Side-Chain Substitutions in a Minibinder Against QueH

A protein surface that mixes charged side chains, nonpolar groups and exposed backbone poses a problem of chemical matching. Covering the nonpolar groups is favorable, but any polar group stripped of water along the way needs a new partner. The bacterial epoxyqueuosine reductase QueH presents such a surface, built from helices and loops, and a helical minibinder of 67 residues is fitted to it here. All structures and binding outcomes described below come from computation rather than measurement.

Target sequence: MSRLLLHLCCGPCATYPVPHLRGLGYDVTGLWFNPNVQPEAEHAQRQASARRYAELAGLPLIVLPYETERFLAATAGHEERPERCRRCYRLRLEETARVARREGFDIFSTTLLISPYQDLLALRDIGQEAAERHGVQYYGHSMRRGYSQRGPLARQYGLYLQQYCGCAHSRAEREAQLLQSHNPRPAQRAAETLCEQSFPSREASRPDSMGDEGRRR

Starting binder sequence: MRRRERAAARVYKELSEEQKEKLEEDLGPDALNVIYAQLGIRGDPKFSEEEYEEIARRFVEEILKLQ

Computed backbone of the complex, before any changes:
């Protein structure tokens, strides 16, 4: 049975990929490495949620140090989308590949592949580059099929549903987006994204039920 | 309708039913909406409709290769 190391971007995002990958015959272990999540209190809350899911799913979980300074270094001078996010993907996928090689895993993947708000081709390409560099395989297929179950399963399991992707830049972008939604102009701008279904969540001032990694902002 | 929405719709309409089924196996029943979201992530607000179509076609082609 091939051993797969699965990077967890959050607890809710793991709820489909874990059973899916196990169904394909993989022996799955989770990896927690998210230096991008800011502030530290938010990182702690997301990590606790991932640990809770791992307990519920009987998922072995490797937890690396927070090390947010690595994210700051990786994105220094490249603090706008899309380059910021590509550097963020690279940081996390490179570390996942490195740990996979070191710990004797055959293949790695990431729960980022569930989200319609992530750059799926960038995740595929960057993960494949990391796999080649470290001599392991990469499962780079989209797992977006399970996205609609993310919210219901998170609520069922009592997992934290985050309101922005993770970094301070994405938090600021989300806050700016919410401010604009109290203004008629946001409807015109929002038509350029699939986040239109999430506008009621923003306007209702409740936790974003989409709980995705920040709807990119 | 915005340029991105039209581009996503046109590219999706070009697909055979078999291709749509394969795309939905990977992306779920909202495959068209996923294509649209990817244009916002990978594109630029200044892109023409044709430039958005090219991004959308590339995305679909790459997803279908994984099938």
């Amino acid at each position: 049975m091939s051993r797969l190391l699965l990077h967890l971007c959050c607890g809710p995002c793991a709820t489909y990929p874990v059973p899916h990958l196990r169904g394909l015959g993989y022996d799955v272990t989770g990896l927690w490495f998210n230096p991008n999540v800011q502030p530290e209190a938010e990182h702690a809350q997301r990590q606790a949620s991932a640990r809770r899911y791992a307990e519920l799913a009987g998922l072995p979980l490797i937890v690396l140090p927070y090390e947010t300074e690595r994210f700051l270094a990786a994105t220094a001078g490249h603090e706008e989308r899309p380059e910021r996010c590509r550097r963020c993907y690279r940081l996390r996928l490179e570390e996942t590949a490195r740990v996979a090689r070191r710990e004797g895993f055959d293949i790695f993947s990431t729960t980022l592949l569930i989200s319609p708000y992530q750059d799926l081709l960038a995740l595929r390409d960057i993960g494949q580059e990391a796999a080649e560099r470290h001599g392991v395989q990469y499962y780079g297929h989209s797992m977006r099929r399970g996205y609609s179950q993310r919210g219901p399963l998170a609520r069922q399991y009592g997992l934290y549903l985050q309101q922005y992707c993770g970094c301070a830049h994405s938090r600021a972008e989300r806050e700016a987006q919410l401010l604009q939604s109290h203004n008629p102009r946001p409807a015109q701008r929002a038509a350029e994204t699939l986040c239109e279904q999430s506008f009621p969540s923003r306007e209702a001032s409740r936790p974003d039920s989409m709980g995705d990694e920040g709807r990119r902002r | 309708m915005r340029r991105r929405e039209r581009a996503a719709a046109r590219v999706y309409k070009e697909l055979s039913e078999e291709q749509k089924e394969k795309l939905e196996e990977d992306l779920g029943p909202d495959a068209l909406n996923v294509i649209y979201a990817q244009l916002g992530i990978r594109g630029d607000p200044k892109f023409s409709e044709e430039e958005y179509e090219e991004i959308a076609r590339r995305f679909v082609e790459e997803i279908l290769k994984l099938q």

Every substitution is made in the binder. Each variant is built from and compared with the reference, meaning the best design so far, which at first is the starting binder.

Variant 1. Glu24 changes to Leu and Gln38 to Glu. In the reference, the backbone of Glu24, in helix 2, hydrogen bonds to target Arg145. Gln38, in helix 3, hydrogen bonds to the backbone of target Pro116, Gln118 and Leu120 and rests against Leu120. Upon these substitutions, the complex is predicted to form less readily. No reliable binding geometry emerges, so the new contacts are unknown. Glutamate lacks the hydrogen bond donor of glutamine's amide, a plausible cause, although Leu24 may also contribute.

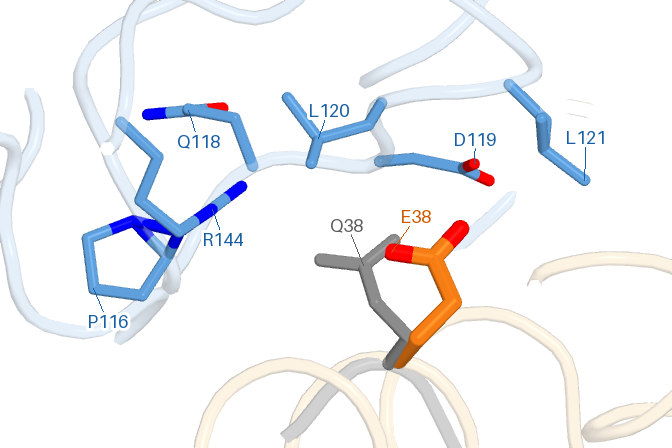
Gln38 to Glu, laid onto the reference pose beside target Pro116, Gln118, Asp119 and Leu120, with the old side chain gray, the new one orange and target residues blue. Here and below, any dashes link polar atoms that lie close in one sampled model; only those that persist from model to model count as bonds in the text.

Variant 2. Val34 changes to Tyr and Gln38 to Val. Val34, a turn before Gln38 in helix 3, lies against target Pro116 and Arg144. With this pair, the modelled binder appears to bind less tightly, and its position on the target is uncertain. A valine side chain cannot reproduce the hydrogen bonds of Gln38, and tyrosine may be too large for position 34. The two effects cannot be separated.

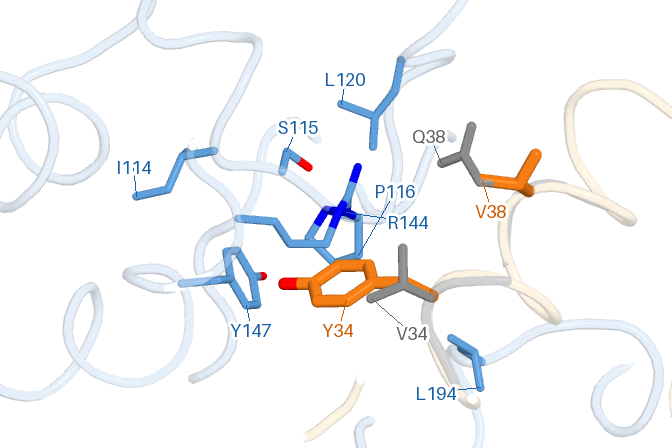
Val34 to Tyr and Gln38 to Val, laid onto the reference pose near target Pro116, Leu120 and Arg144.

Variant 3. Arg4 changes to Ile and Gln38 to Glu. Arg4, in helix 1, only grazes target Ala191, whereas Gln38 engages the backbone of the target loop. Introducing both substitutions is expected to lower binding. Again the complex has no dependable structure. Since Arg4 has so little contact to lose, suspicion falls on the missing amide at position 38.

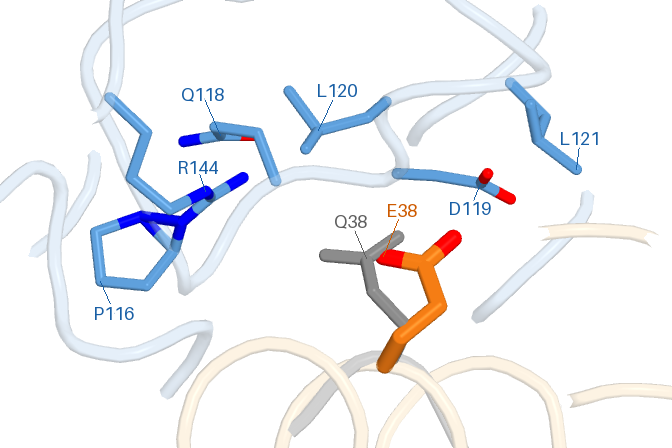
Gln38 to Glu, laid onto the reference pose beside target Pro116, Gln118, Asp119 and Leu120.

Variant 4. Ala37 changes to Ile. The methyl group of Ala37, in helix 3, scarcely reaches target Pro116. Upon this substitution, the complex is predicted to form more readily. The binder adjusts its position, and Ile37 packs against both Pro116 and Tyr117 of the target. The larger branched side chain probably buries ring surfaces that alanine leaves uncovered. This variant becomes the reference.

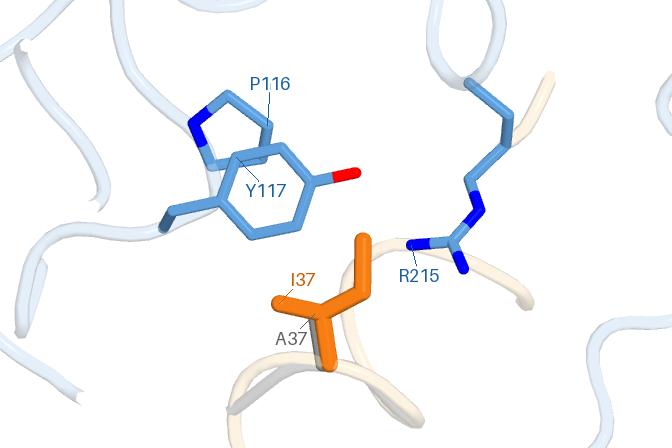
Ala37 to Ile near target Pro116 and Tyr117, with the earlier binder laid onto the new pose.

Variant 5. Gln38 changes to Arg and Glu62 to Asp. Gln38 bonds to the target backbone as before. Glu62, in helix 4, lies against target Leu121 and Arg124 and forms a salt bridge and a backbone hydrogen bond with the latter. With these substitutions, the modelled binder appears to bind far less tightly. No trustworthy pose is found. Arginine may be too long to replace the amide, and the shorter aspartate may fall short of Arg124; either could contribute.

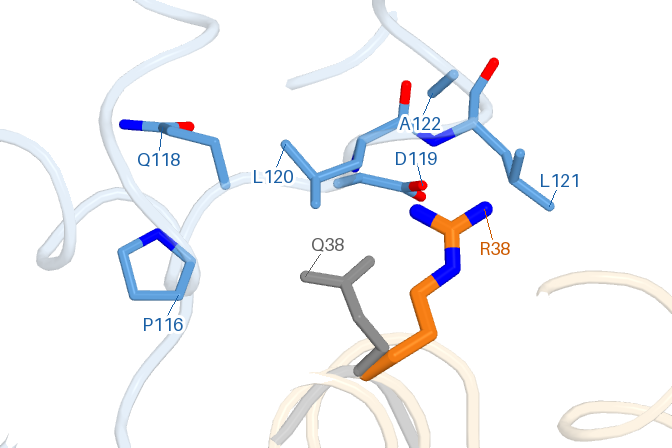
Gln38 to Arg, laid onto the reference pose near target Pro116, Gln118, Asp119 and Leu120.

Variant 6. Arg4 changes to Asn. In the present reference, Arg4 has no persistent contact with the target. Introducing Asn is expected to leave binding essentially intact. Asn4 likewise finds no partner, which probably explains the tolerance. The binder moves, and its Glu62 and Leu66 lose their packing against target Arg124 and His141, respectively, without evident cost. The reference stands.

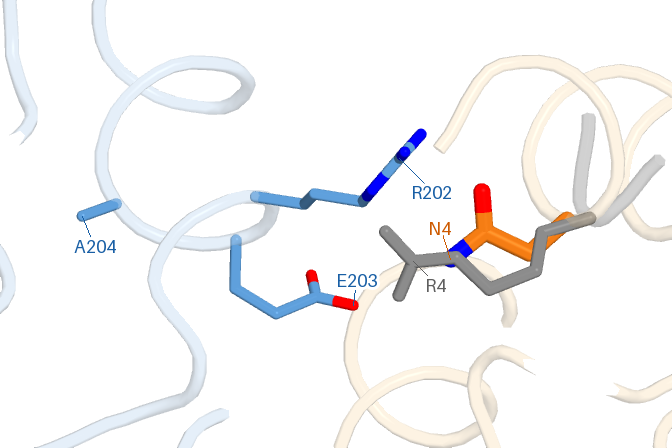
Arg4 to Asn, with target Arg202, Glu203 and Ala204.

Variant 7. Ile37 changes to Lys and Gln38 to Asp. Ile37 covers target Pro116 and Tyr117, and Gln38 bonds to the adjoining backbone. Upon these substitutions, the complex is predicted to form less readily. Lys37 packs against and hydrogen bonds to Tyr117 but leaves Pro116. Asp38 loses the backbone bonds and brings its negative charge close to target Asp119. As the binder shifts, its Arg42 loses a salt bridge to Asp119, while its Ile63 meets target Leu120. Repulsion and lost contacts probably outweigh the gains.

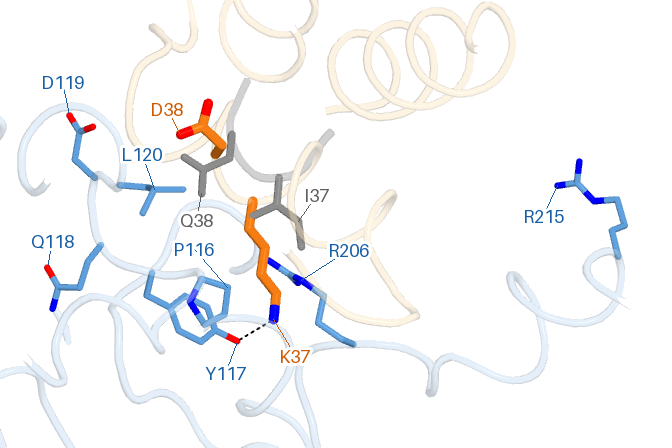
Ile37 to Lys and Gln38 to Asp, with the target segment from Pro116 to Leu120.

Variant 8. Met1 changes to Tyr and Tyr36 to Arg. The terminal Met1 brushes target Ala204, and Tyr36, in helix 3, rests on target Ser205. With this pair, the modelled binder appears to bind about as tightly. In a shifted pose, Tyr1 packs against target Ala191 and Glu192, Arg36 just reaches target Cys195, and binder Leu66 leaves target His141. These gains and losses may cancel, or may each matter little. Neither substitution is kept.

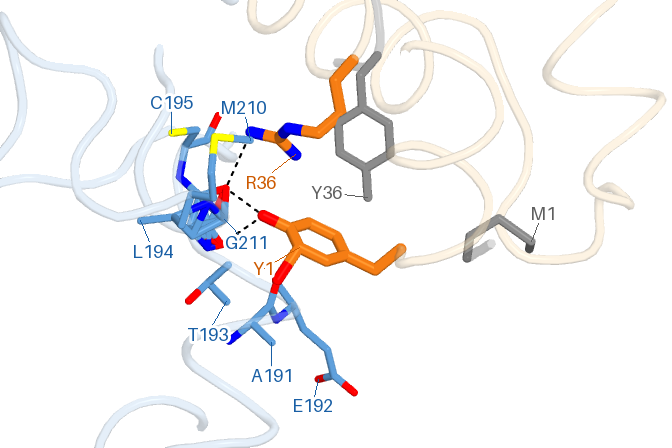
Met1 to Tyr and Tyr36 to Arg, with the target segment from Ala191 to Cys195.

Variant 9. Arg58 changes to Tyr and Leu66 to Ser, both in helix 4. Arg58 makes only glancing contact with target Leu121, while Leu66 lies against target Arg124 and His141. Introducing the pair is expected to raise binding. Tyr58 packs on Leu121, Ser66 makes a backbone hydrogen bond with His141, and a shift lets binder Asp30 form a salt bridge with target Arg144. An aromatic ring plausibly covers leucine better than a charged chain does, but the gain cannot be assigned to either substitution alone. Both enter the reference.

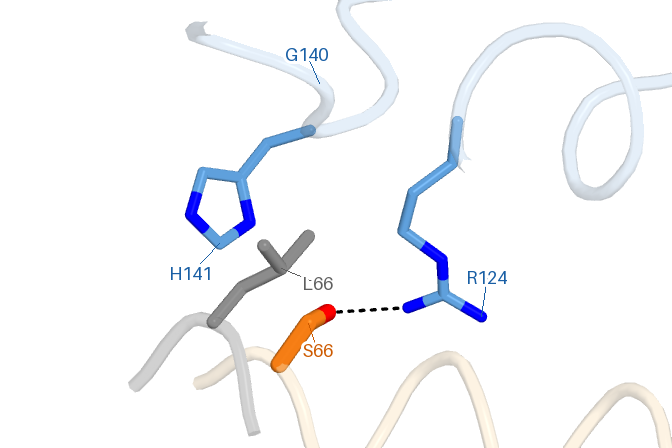
Leu66 to Ser, with target Arg124, Gly140 and His141.

Variant 10. Pro29 changes to Asp and Ile41 to Tyr. Pro29 occupies a loop with no lasting target contact, and Ile41, in helix 3, lies across target Tyr117, Gln118 and Asp119. Upon these substitutions, the complex is predicted to form far less readily. Asp29 stays unengaged. Tyr41 keeps the packing and adds hydrogen bonds to target Arg81 and the Tyr117 backbone, but the binder moves and its Arg42 no longer packs on Asp119. These contacts do not explain so large a loss. The bulky ring may strain the fit, or removing proline may loosen the binder's loop.

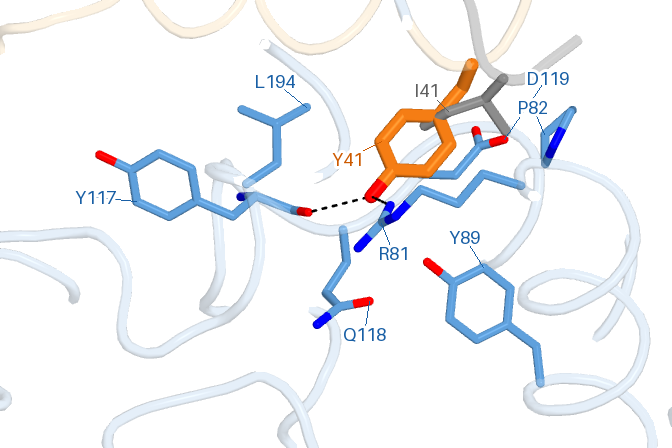
Ile41 to Tyr, with target Arg81, Tyr117, Gln118 and Asp119.

Variant 11. Glu25 changes to Asp. Glu25, in helix 2, is at the edge of contact with target Arg145. With Asp, the modelled binder appears to bind about as tightly. The pose shifts, and Asp25 makes a backbone hydrogen bond with Arg145. The charge is conserved, and a backbone bond needs no particular side chain, so there is probably little to choose between the two acids. Glu25 is retained.

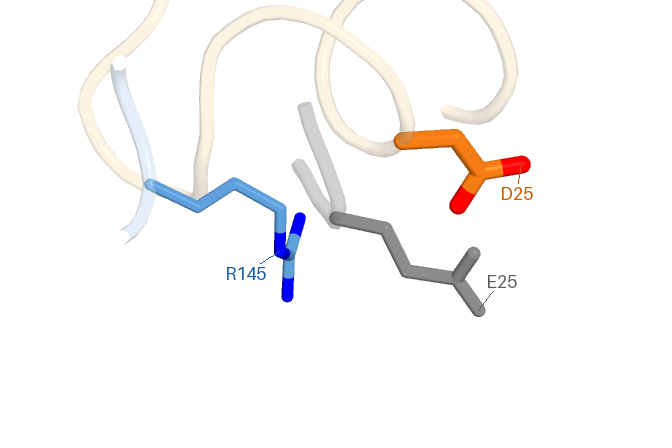
Glu25 to Asp, with target Arg145.

Variant 12. Asp26 changes to Glu and Asn33 to Arg. Asp26, in helix 2, lightly touches target His141, Ser142, Arg144 and Arg145. Asn33, in helix 3, has no regular partner. Introducing both substitutions is expected to raise binding. Glu26 packs against His141 and Ser142, hydrogen bonding to the former and to the backbone of the latter. Arg33 forms a salt bridge with target Glu203, while the shifted binder loses the bridge from its Asp30 to Arg144. Both longer side chains seem to reach partners that the shorter ones miss, and both are carried forward.

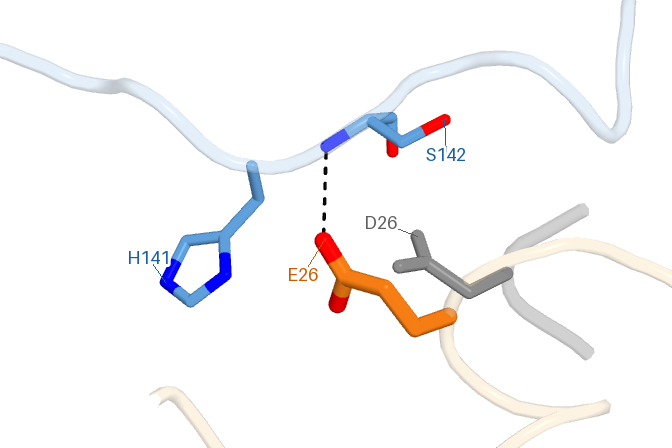
Asp26 to Glu, with target His141 and Ser142.

Variant 13. Val34 changes to Ala. Val34 still rests against target Pro116 and Arg144. Upon this substitution, the complex is predicted to form far less readily. Ala34 keeps Arg144 but loses Pro116. The binder shifts, and its Glu26 leaves target His141, although its Glu25 and Glu26 gain backbone hydrogen bonds with target Arg145 and Ser142. Removing valine's methyl groups probably leaves a gap beside the proline that these bonds cannot offset.

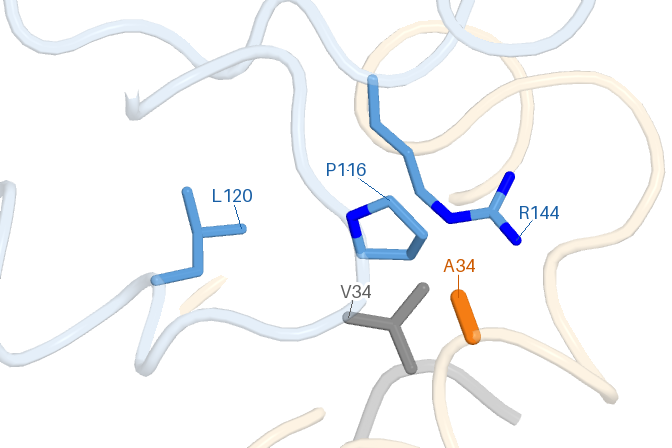
Val34 to Ala, with target Pro116, Leu120 and Arg144.

Variant 14. Arg33 changes to Gln and Arg42 to Leu. Arg33 pairs with target Glu203. Arg42, in helix 3, forms a salt bridge with target Asp119 and packs on it and Leu121, but also lies near the like charge of target Arg86. With these substitutions, the modelled binder appears to bind about as tightly. Gln33 has no steady partner, Leu42 only skims Asp119 and Leu121, and the shifted binder regains the bridge from its Asp30 to target Arg144. That bridge and relief from Arg86 may balance the losses. The reference is unchanged.

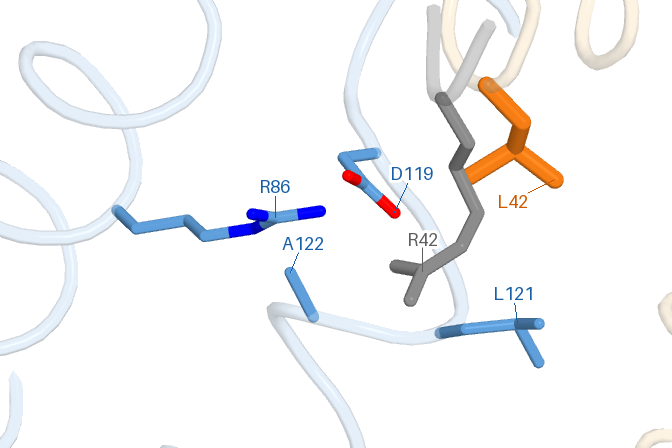
Arg42 to Leu, with target Arg86, Asp119 and Leu121.

Variant 15. Gln38 changes to Glu, with no other substitution. Gln38 retains its hydrogen bonds to the backbone of target Pro116, Gln118 and Leu120. Introducing Glu is expected to lower binding sharply, and no credible pose remains. Because the two side chains are nearly identical in shape, the cause is probably chemical. An amide can both donate and accept hydrogen bonds, whereas a carboxylate only accepts them, is costly to bury, and would here sit near target Asp119.

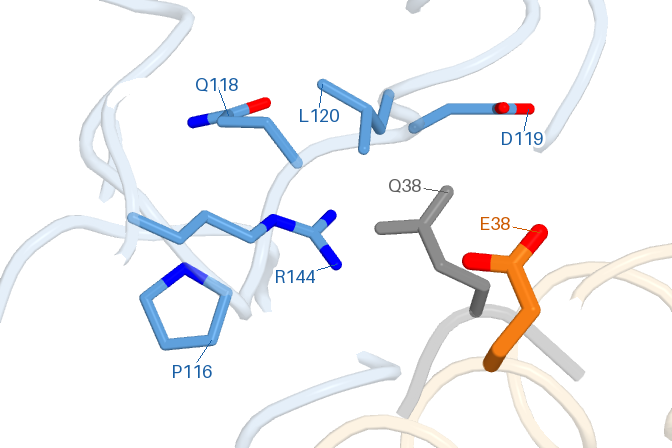
Gln38 to Glu, laid onto the reference pose with target Pro116, Gln118, Asp119 and Leu120.

Variant 16. Arg4 changes to Ile and Gln38 to Glu. In this reference, Arg4 forms a salt bridge with target Glu192, and Gln38 holds the loop backbone. Upon these substitutions, the complex is predicted to form far less readily. Its geometry is again unresolved. Glu38 alone causes a large loss, so the result says little about the value of the Arg4 bridge.

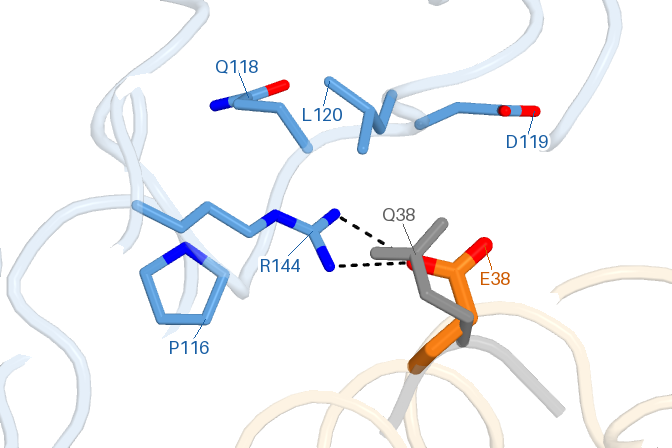
Gln38 to Glu, laid onto the reference pose near target Pro116, Asp119, Leu120 and Arg144.

Variant 17. Lys13 changes to Ser and Glu25 to Asp. Lys13, in helix 1, makes no sustained target contact, and Glu25 grazes target Arg145. With this pair, the modelled binder appears to bind about as tightly. Despite a shift in pose, Ser13 stays unengaged and Asp25 also only grazes Arg145. Both positions seem peripheral, and neither substitution is kept.

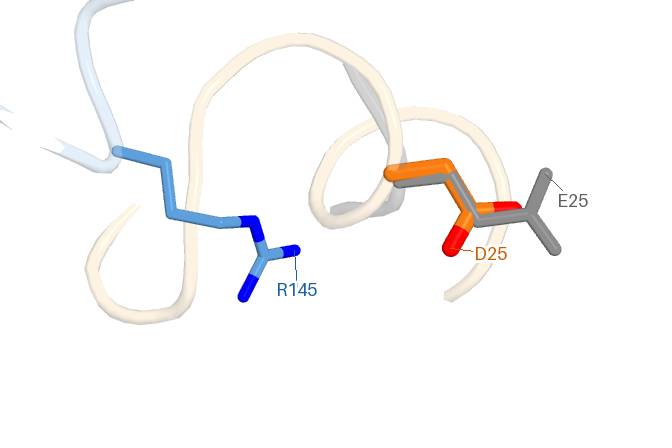
Glu25 to Asp, beside target Arg145.

Variant 18. Glu25 changes to Asp and Arg42 to Leu. Glu25 lightly contacts target Arg145, while Arg42 pairs with target Asp119 close to target Arg86. Introducing both substitutions is expected to leave binding essentially intact. The binder shifts, Asp25 remains marginal, and Leu42 makes only slight contact with target Asp119 and Leu121. As in variant 14, losing an attraction together with a repulsion may have little net effect. The reference stands.

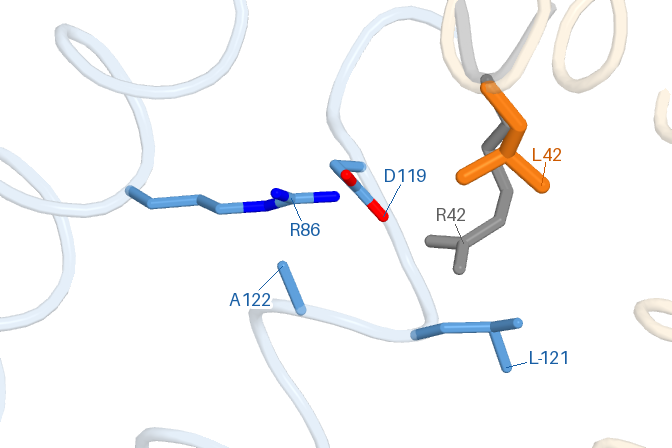
Arg42 to Leu, beside target Arg86, Asp119, Leu121 and Ala122.

The best design overall is variant 12, which differs from the start by Asp26 to Glu, Asn33 to Arg, Ala37 to Ile, Arg58 to Tyr and Leu66 to Ser. It is predicted to bind far better than the starting binder, and its interface is modelled with confidence.

Final binder sequence: MRRRERAAARVYKELSEEQKEKLEEELGPDALRVIYIQLGIRGDPKFSEEEYEEIARYFVEEILKSQ

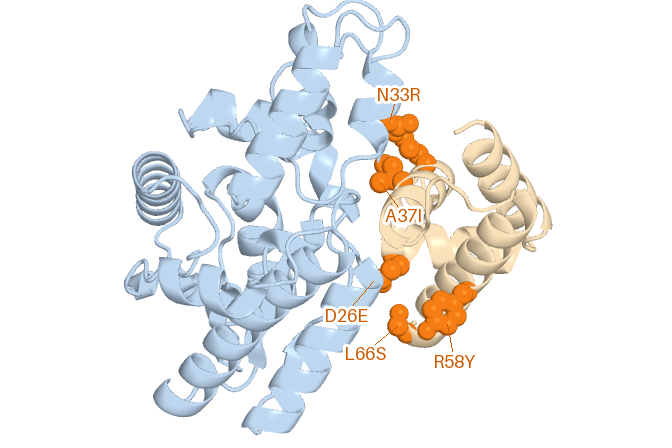
The whole final complex, with the target pale blue, the binder pale orange and side chains that differ from the start as orange spheres.

The predictions favor, above all, a close fit between binder helix 3 and the target segment from Pro116 to Leu120. Binder position 38 calls for glutamine, whose neutral amide bonds to the exposed backbone. Around it, branched nonpolar side chains are preferred: Val34 and Ile37 against target Pro116, with Ile37 also covering Tyr117. Ile41 continues this surface, although its only replacement accompanies a second substitution.

On the flanks, the favored design covers target Leu121 with binder Tyr58, Phe59 and Ile63, pairs binder Glu62 with target Arg124, and extends binder Glu26 to target His141 and Ser142. These assignments are less certain because none is tested alone. Binder positions 13 and 25 tolerate the changes tried, and the salt bridges from binder Arg33 and Arg42 appear replaceable.

The predictions argue against an acid at binder position 38, and every variant lacking that glutamine fares worse. They also disfavor shrinking binder Val34 to alanine and, more tentatively, placing tyrosine at position 34 or 41. Additional hydrogen bonds elsewhere do not appear to compensate for a poor fit against the central loop.